We began with a 115-residue nanobody set against a phosphotransferase enzyme family protein from Legionella.

The target sequence: MISCGDVTLRHLFKEKVDPALLNTGVLNYTKIQRTVENKLPKLIALNIPDWRIGKIPLLYHGLIEQEEFLISDGLSKEEITALKNAYEFCTTLCKSLSKYQISETMNHCDFQDNNMVLNQKTGNISIIDWGETVITHPFLSLSGCLWNITYFHEIKPSDKIYEDFQRQWISPWLDMHQERDLLDALKITTQLTGIFAALGYKRMYVATMAQTRTVQQEHPGSVAGCLRSFLTESRLA

The starting binder: QVQLQESGGGLVQAGGSLRLSCAASGSFNPSGDVTWYRQAPGKQREWVATMNARKSITYASSVEGRFTLSRDNAKNTVYLQMNSLKPEDTAVYYCNLNIFFIGYWGQGTQVTVSS

Predicted structure:
């Protein structure tokens, strides 16, 4: 059960999610995010990628123009055309999100209960595997974590527990913002997660391209799937 | 791992109806989006309709009012009810299940609408 007193929250949640324990792990993470808000120039100087929301439209445009790559990852030409037509929706979401003036900070890029480690002797929860960190909107981590609980723990977006997680996880920002505005911002980041994740997978594809076992070979179609998720959001808007 | 199988295609006269099924096997995840595409000979694959995980539905303008998506979670199956079929609806119809970065495709089912 314990290796040096440590166990992942994913392991503990095999049978059922413990909402209080998950909330503690997320709130530990959000404290780190709040602390780093005033250190962005130092992170940029260390070459942490700057994917702040104001830069997302340009990054999106650069990705959707790579048609040969997108076809190789499984998108049709019709889907690529639709993604190009959704550029204005991407820009609108980014502008709307920026109006809430939520300070941008570091984002783990793989924030989920399998990267939360409980020390069972002290009760402390640590966040691990920071190797893909970028600078962006803090709520993109929360949106990613929400997706993970739906996928791994079969919690539906319509469930009361999902709504409870949303309210709990944005609570660190209530010092400066109204809850309604934070929930609206979280909804917008949820609509943007497909773009953000696609950029993340593309980055990992490029980083491993010269290796014998590339990320694209291990996770084929991941950029395409993330972009389809965004396309669905654009079609329902 | 999910496998998708489309069924319910066939030959029908213009004005007729067909009901396509997309059945999922293997592990099922309720957070997926289900999309129908179609591809006629010599044309690009085109989007037909999508149901997201929250059961909101959107249709291509060419089929809106004639086609209806529905879902039976107990059977892990999504249905495309196609009414008032036109020869222009003739195509191979494909089902896609997209669970964020994970996508599954069926092999397609032929729909042929005669005049």
């Amino acid at each position: 059960m314990i290796s040096c007193g440590d166990v992942t929250l994913r392991h503990l949640f095999k049978e059922k999610v413990d909402p209080a324990l998950l909330n503690t792990g997320v709130l530990n993470y959000t404290k780190i995010q709040r602390t780093v808000e005033n250190k962005l120039p130092k992170l940029i100087a260390l070459n942490i990628p700057d994917w702040r929301i104001g830069k997302i439209p340009l990054l999106y445009h650069g990705l959707i123009e790579q048609e040969e790559f997108l076809i190789s990852d499984g998108l049709s030409k019709e889907e690529i055309t639709a993604l190009k037509n959704a550029y204005e929706f991407c820009t609108t979401l980014c502008k709307s999100l920026s109006k809430y003036q939520i300070s941008e900070t570091m984002n783990h890029c793989d924030f989920q209960d399998n990267n939360m480690v409980l020390n069972q002797k002290t009760g402390n929860i640590s966040i691990i595997d920071w190797g893909e960190t970028v600078i962006t909107h803090p709520f993109l981590s929360l949106s990613g974590c929400l997706w993970n609980i739906t996928y791994f723990h079969e919690i539906k977006p319509s469930d009361k527990i999902y709504e409870d997680f949303q309210r709990q996880w944005i609570s660190p920002w209530l010092d400066m913002h109204q809850e309604r505005d934070l929930l609206d911002a979280l909804k917008i980041t949820t609509q943007l997660t497909g773009i953000f994740a696609a950029l993340g997978y593309k980055r990992m594809y490029v980083a491993t391209m010269a290796q014998t076992r590339t990320v694209q070979q291990e996770h084929p179609g991941s950029v395409a799937g993330c972009l389809r998720s965004f396309l669905t959001e654009s079609r329902l808007a | 791992q999910v496998q998708l199988q489309e069924s319910g295609g066939g030959l029908v006269q213009a004005g007729g109806s067909l009901r396509l099924s997309c059945a999922a096997s293997g592990s099922f995840n309720p957070s997926g989006d289900v999309t129908w595409y179609r591809q006629a000979p010599g044309k690009q694959r085109e989007w037909v309709a999508t149901m997201n995980a929250r059961k909101s539905i959107t249709y291509a303008s060419s089929v809106e009012g004639r086609f209806t998506l529905s879902r039976d979670n107990a059977k892990n199956t999504v249905y495309l009810q196609m009414n008032s079929l036109k020869p222009e609806d003739t195509a191979v119809y494909y089902c896609n299940l997209n669970i964020f970065f994970i996508g599954y495709w069926g092999q397609g089912t032929q729909v042929t609408v005669s005049s």

Numbering ran sequentially along each chain, with no antibody scheme. Every structure and every change in binding was predicted by computation, and none was confirmed by measurement.

The binder sat on a mostly helical surface. Its CDR3 loop placed Phe100 and Phe101 against a largely nonpolar patch around target Trp147, while CDR1 reached target Tyr151 and CDR2 lay along target Thr232, Arg235 and Leu236. The framework took part too, with Tyr37 hydrogen-bonded to target Glu79 and Trp47 against target Arg235. Each variant was made from, and compared with, the best design so far, which I'll call the working design.

The first variant was N52M+R54Y+F100S. In CDR2, Asn52 had touched target Leu236, and Arg54 had met target Pro157 and formed a salt bridge with Glu233. Binder Phe100 had nestled among target Trp147, Thr193, Gly194, Ala197, Cys226 and Ser229. With these mutations, binding was expected to decrease sharply. The model could not place the binder reliably. Serine may have left the nonpolar patch unfilled, though the CDR2 mutations could also have contributed.

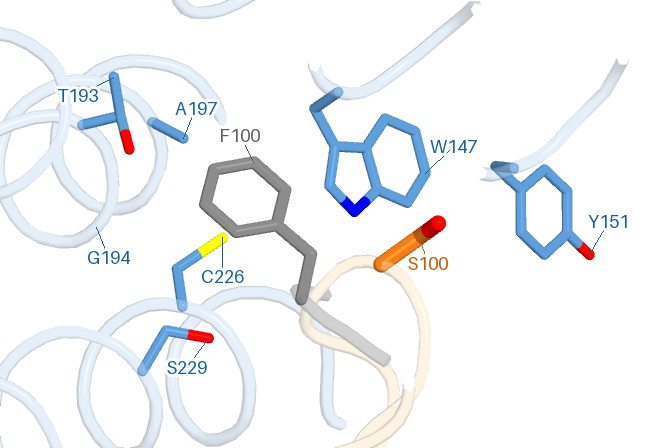
F100S is overlaid on the earlier pose near target Trp147, Ala197 and Cys226, with the old side chain gray, the new one orange and target residues blue. Each close-up shows one of several predicted models, with close polar atoms joined by dashes; the text counts only contacts that most of the models share.

Next came N98E+I99S, in CDR3. Asn98 had hydrogen-bonded to target Ser229 and the backbone of Gly225, and binder Ile99 had rested on target Tyr151. With the pair introduced, predicted affinity fell steeply. No dependable pose emerged. Perhaps the longer glutamate could not keep those hydrogen bonds, or serine gave up useful nonpolar contact.

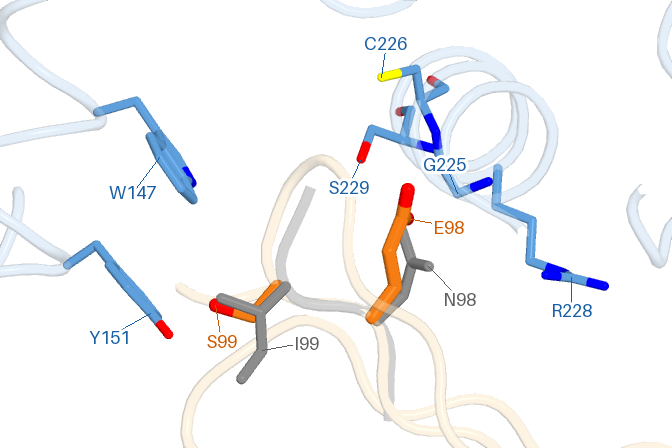
N98E+I99S is overlaid on the earlier pose beside target Tyr151, Gly225 and Ser229.

F100M+F101T replaced both CDR3 phenylalanines. Phe100 had filled the patch between target Trp147 and Cys226, and its neighbor had touched target Trp147, Tyr201 and Ser222. This variant gave a predicted gain in affinity and became the working design. Met100 kept target Trp147, Cys226 and Ser229, including a backbone hydrogen bond to Cys226, while Thr101 kept target Tyr201 and Ser222. The adjacent rings may have been crowded, although the contacts alone did not explain the gain.

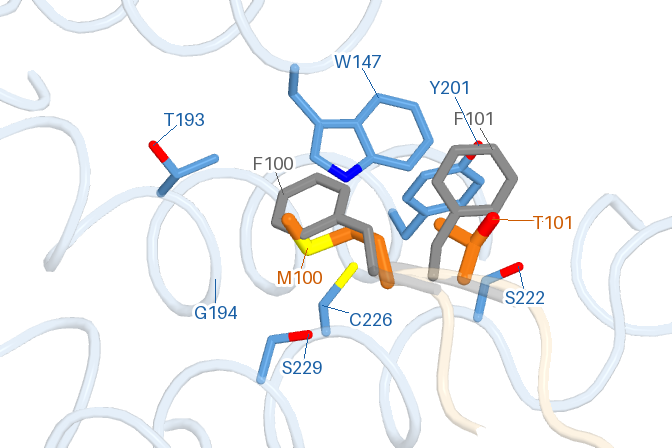
F100M+F101T is shown with target Trp147, Tyr201, Ser222 and Cys226.

P30F+N52F+N98A involved all three binder loops. Pro30 had touched target Lys156, Asn52 had touched target Leu236, and Asn98 had bonded to target Gly225 and Ser229. Swapping these in left a much weaker predicted binder, with no trustworthy placement. Alanine cannot make side-chain hydrogen bonds, a plausible cost, but either new ring might also have fitted poorly.

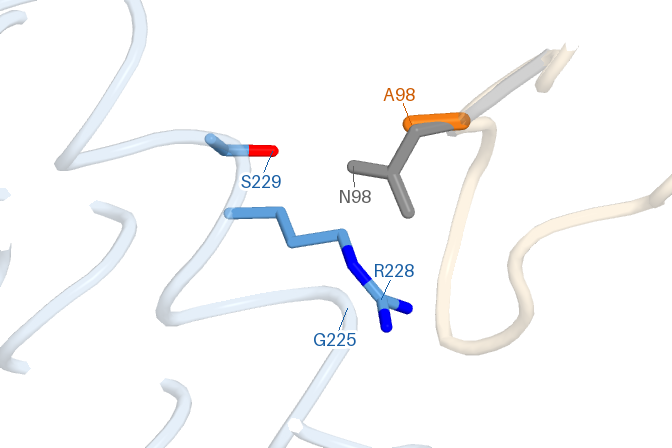
N98A is overlaid on the earlier pose with target Gly225, Arg228 and Ser229.

N52F+R54I stayed within CDR2, where Asn52 lay against target Leu236 and Arg54 against target Pro157. The computed verdict was a large loss. The pose was again uncertain, so new contacts could not be read. With CDR3 unchanged, the result suggested that this part of CDR2 did not welcome a pair of hydrophobic side chains in place of polar ones.

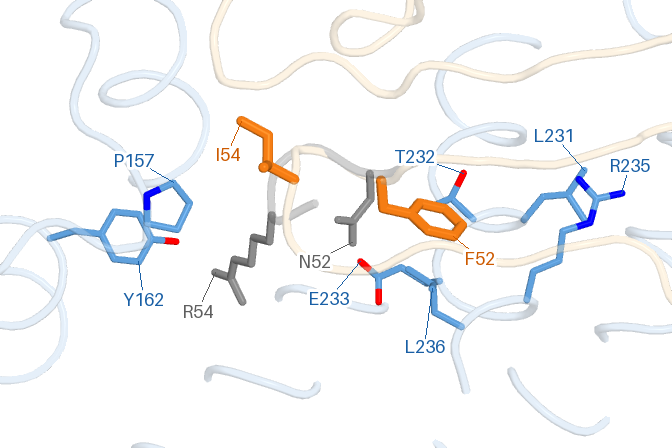
N52F+R54I is overlaid on the earlier pose near target Pro157, Glu233 and Leu236.

Then came N52D+T58D+I99L. Binder Asn52 and Thr58 had both touched target Leu236, with the threonine also hydrogen-bonded to the backbone of target Arg235. Binder Ile99 had lain against target Trp147 and Tyr151. Predicted affinity went far down, and the binder's position could not be settled. Bringing carboxylates against a leucine and the helix backbone may have been costly, though no mutation was tested separately.

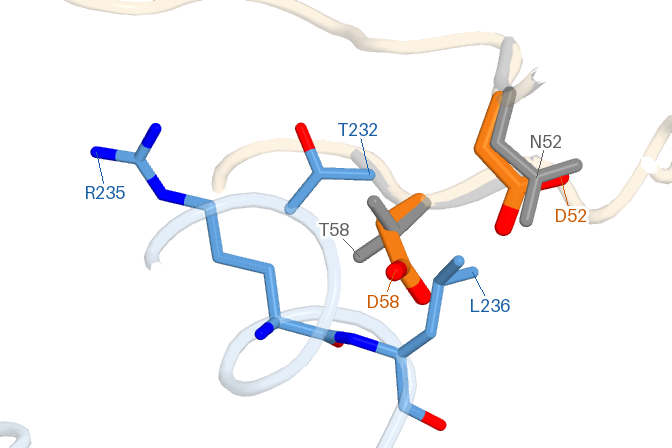
N52D and T58D are overlaid on the earlier pose beside target Thr232, Arg235 and Leu236.

I99Y changed only the CDR3 isoleucine that lay against target Trp147 and Tyr151. Binding was expected to increase over the working design, and the mutation was carried forward. Tyr99 kept both neighbors and added contact and a hydrogen bond with target Thr150. Nearby, binder Met100 traded its backbone hydrogen bond with target Cys226 for one with Ser229, and binder Ile102 reached target Trp147. Tyrosine probably suited this spot by offering a ring to the aromatic neighbors and a hydroxyl to a polar partner.

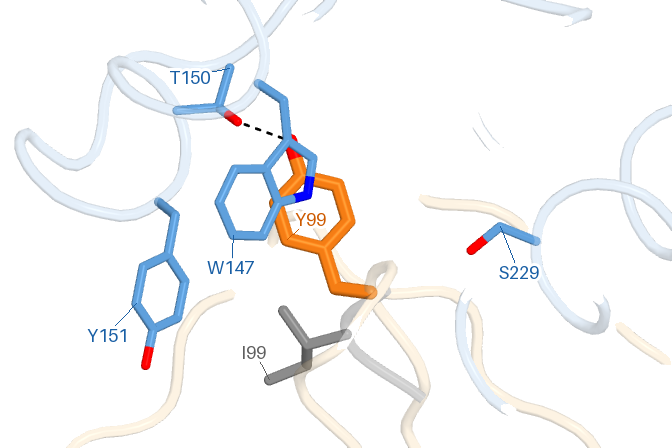
I99Y is shown with target Trp147, Thr150 and Tyr151.

In F28R+T101P, the old CDR1 residue, Phe28, had made no lasting target contact, while binder Thr101 had touched target Tyr201 and Ser222. The variant came out about level in predicted affinity and was not kept. Arg28 only grazed target Tyr151, Phe152 and Glu154, and Pro101 added target Trp147 to the threonine's partners. Hydrogen bonds disappeared elsewhere, including that from binder Asn98 to target Ser229, so gains and losses may have cancelled.

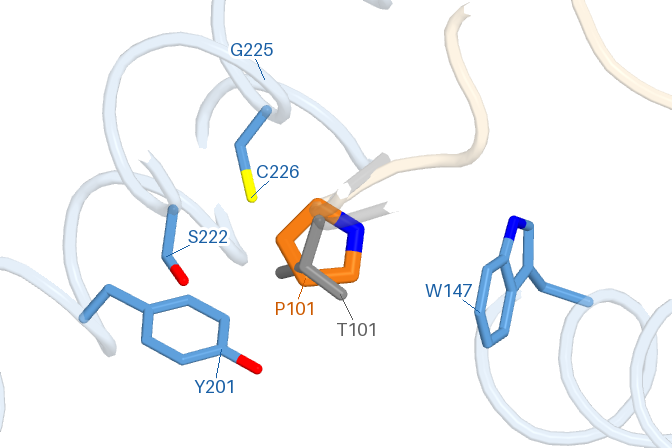
T101P is shown with target Trp147, Tyr201 and Ser222.

N29L+I57M+M100Q followed. Binder Asn29 had bonded to the backbone of target Thr150, Ile57 had brushed target Leu236, and Met100 had sat among target Trp147, Thr193, Gly194 and Cys226. With these introduced, modelled affinity dropped a long way. Leu29 had no stable contact, and Met57 remained peripheral. Gln100 hydrogen-bonded to target Thr193 but lost Gly194 and Cys226. A polar amide in that nonpolar patch, or the missing CDR1 bond, could have been responsible.

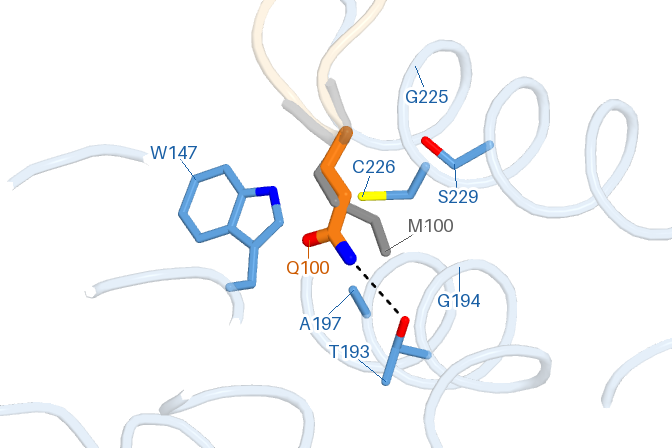
M100Q is shown among target Trp147, Thr193, Gly194 and Cys226.

F28R+N98H altered the unengaged Phe28 along with binder Asn98, which had bonded to target Gly225 and Ser229 and touched Arg228. The swap produced a far weaker binder in the prediction. Arg28 hydrogen-bonded to target Tyr151, but His98 kept only the contact with target Arg228, and binder Tyr99 lost its bond to target Thr150. Since F28R had been tolerated alongside T101P, the likelier cause was a histidine ring unable to reproduce asparagine's hydrogen bonds.

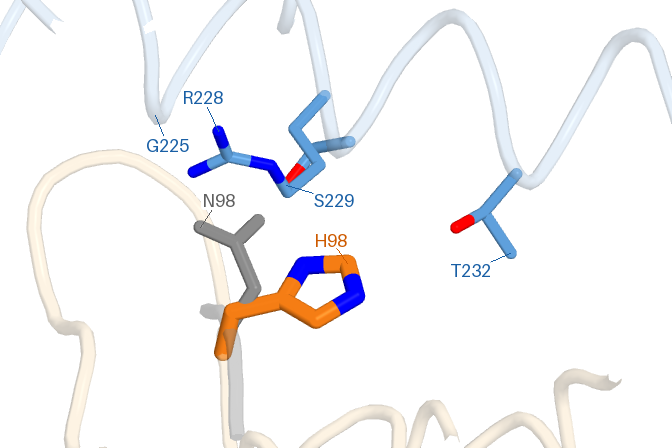
N98H is shown beside target Gly225, Arg228 and Ser229.

F28R+T101P+G103D joined an earlier pair to another CDR3 mutation. Neither Phe28 nor Gly103 had engaged the target consistently, and Thr101 still touched target Tyr201 and Ser222. The predicted verdict was a gain, and all three mutations entered the working design. Arg28 lay on target Tyr151, Pro101 kept the threonine's partners, and Asp103 formed a salt bridge with target Arg228. Because the pair alone had been neutral on the same working design, G103D made the difference here, probably through that charge pairing.

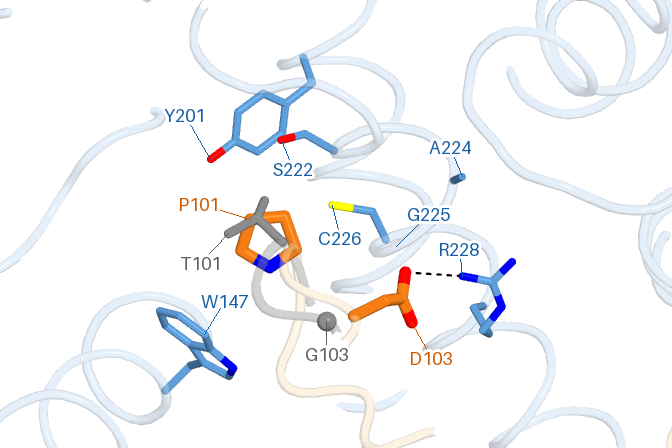
T101P and G103D are shown with target Tyr201, Ser222 and Arg228.

R28K+T58Y replaced binder Arg28, which lay on target Tyr151, and binder Thr58, which touched target Arg235 and Leu236 and bonded to the former's backbone. Predicted affinity went down. Lys28 only skimmed the target, Tyr58 kept just target Leu236, and binder Thr50, Asn52 and Ser56 lost their contacts. The bulky tyrosine may have lifted CDR2 off the helix, though the lysine could have shared the blame.

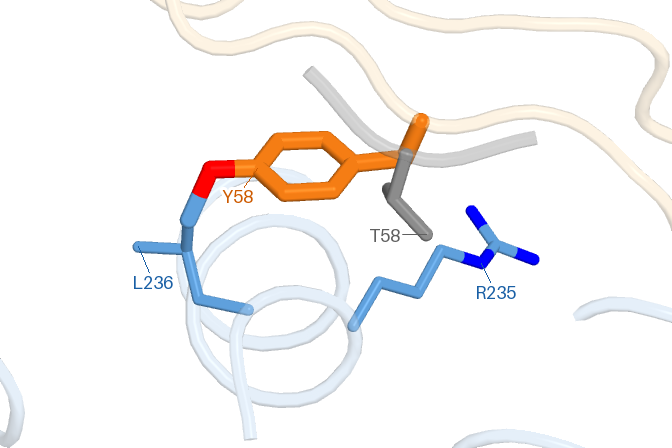
T58Y is shown beside target Arg235 and Leu236.

D103L put leucine in place of the binder aspartate paired with target Arg228. Binding was expected to decrease greatly relative to the working design. Leu103 still touched the arginine, but the salt bridge was gone, and framework Tyr37 and Arg45 lost, respectively, their packing and their salt bridge with target Glu79. Contact alone was apparently not enough, which pointed to the negative charge.

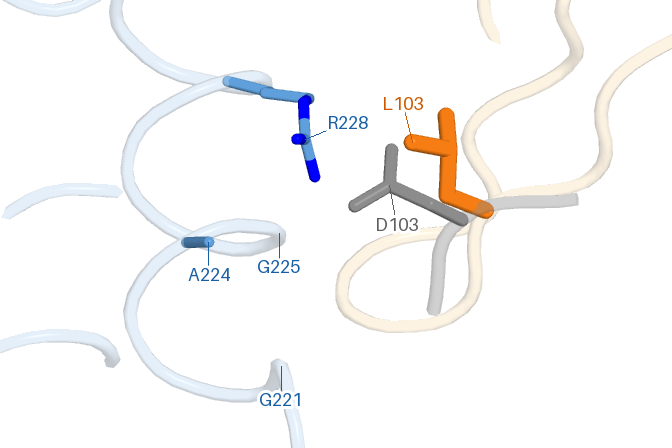
D103L is shown with target Ala224, Gly225 and Arg228.

M100F restored the starting residue where binder Met100 now touched target Thr193, Ala197, Cys226 and Ser229. With the ring back, computed affinity fell sharply. Phe100 kept all those partners and added packing and a backbone hydrogen bond with target Trp147, so the contacts did not explain the loss. Flexible methionine may simply have fitted this version of the loop better than a rigid ring.

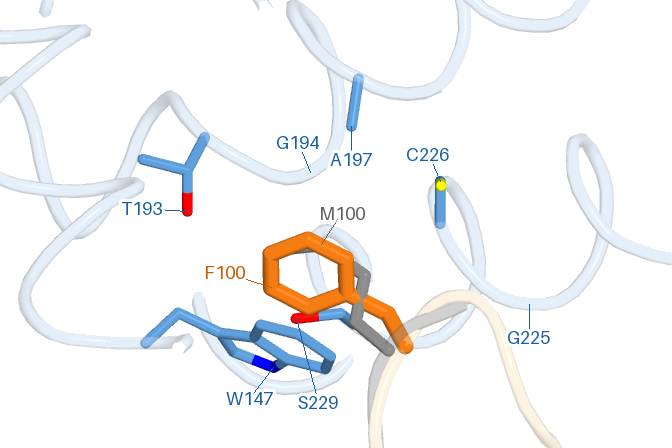
M100F is shown among target Trp147, Thr193, Ala197 and Cys226.

Y99W enlarged binder Tyr99, which by now rested on target Tyr151 and bonded to the backbones of Thr150 and Tyr151. The prediction was rough parity in affinity, and tyrosine stayed. Trp99 still lay against target Tyr151, without the hydrogen bonds. Aromatic packing may therefore have mattered more than the hydroxyl, or the larger ring made up for it.

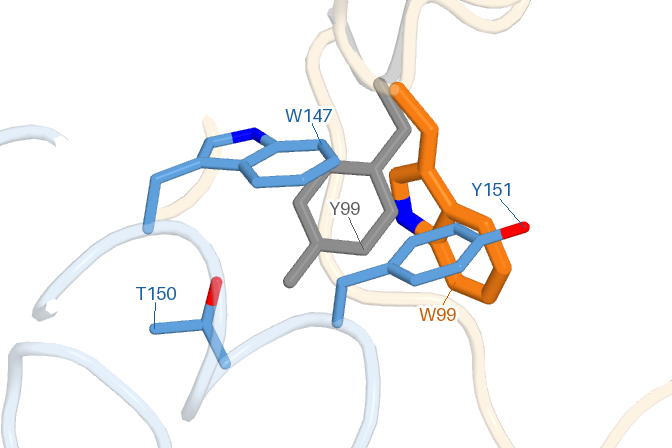
Y99W is shown with target Trp147, Thr150 and Tyr151.

I57L+P101F changed binder Ile57, at the fringe of target Leu236, and binder Pro101, which sat on target Tyr201 and Ser222. Swapping them in gave a weaker predicted binder. Leu57 remained marginal, but Phe101 moved into the patch around target Thr193, Ala197 and Cys226. Binder Met100 lost target Thr193 and Ala197 and met Tyr151. The ring seemed to compete for methionine's place, although P101F was not tested alone.

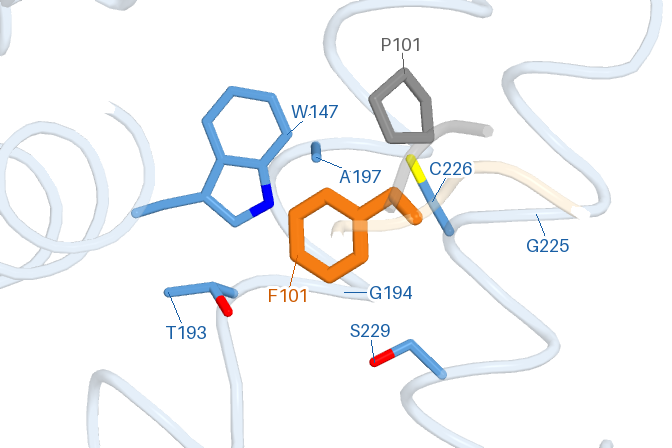
P101F is shown among target Trp147, Thr193, Ala197 and Cys226.

The best design overall thus carried F28R+I99Y+F100M+F101P+G103D. It was predicted to bind far better than the start, and its interface was modelled with confidence.

Its sequence: QVQLQESGGGLVQAGGSLRLSCAASGSRNPSGDVTWYRQAPGKQREWVATMNARKSITYASSVEGRFTLSRDNAKNTVYLQMNSLKPEDTAVYYCNLNYMPIDYWGQGTQVTVSS

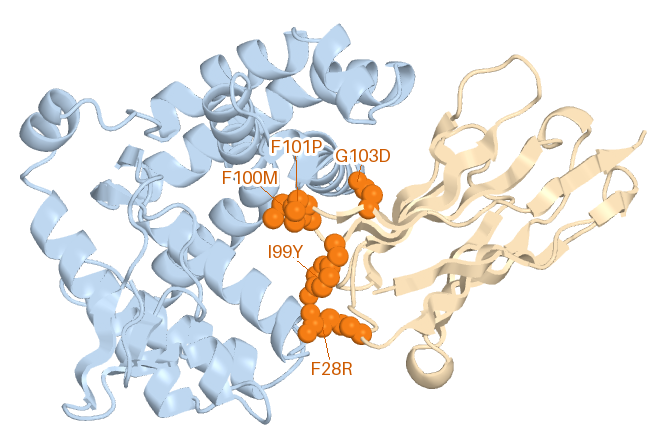
The final complex is shown with the target pale blue, the binder pale orange and the side chains that differ from the start as orange spheres.

So what did this target want from a binder? The predictions favored a closely fitted CDR3. That meant asparagine at 98 to hydrogen-bond with target Gly225, an aromatic residue at 99 against target Tyr151, and flexible, nonpolar methionine at 100 by target Ala197 and Cys226. It also meant a compact proline or threonine at 101 against target Tyr201 and Ser222, and a negative charge at 103 facing target Arg228. Arginine at binder position 28 was accommodated, with no benefit shown on its own.

Around that core, the predictions favored keeping the binder's small polar Asn52 and Thr58 near target Leu236, along with the framework contacts to target Glu79. The evidence for positions 52, 58 and 98 came only from combined mutations, so it was less direct. The clearest things to avoid were leucine in place of the charge at 103 and phenylalanine at 100 in the finished loop. More tentatively, the predictions also argued against polar side chains at 100, a large ring at 101, replacing Asn98, and adding bulk or negative charge where CDR2 met the helix.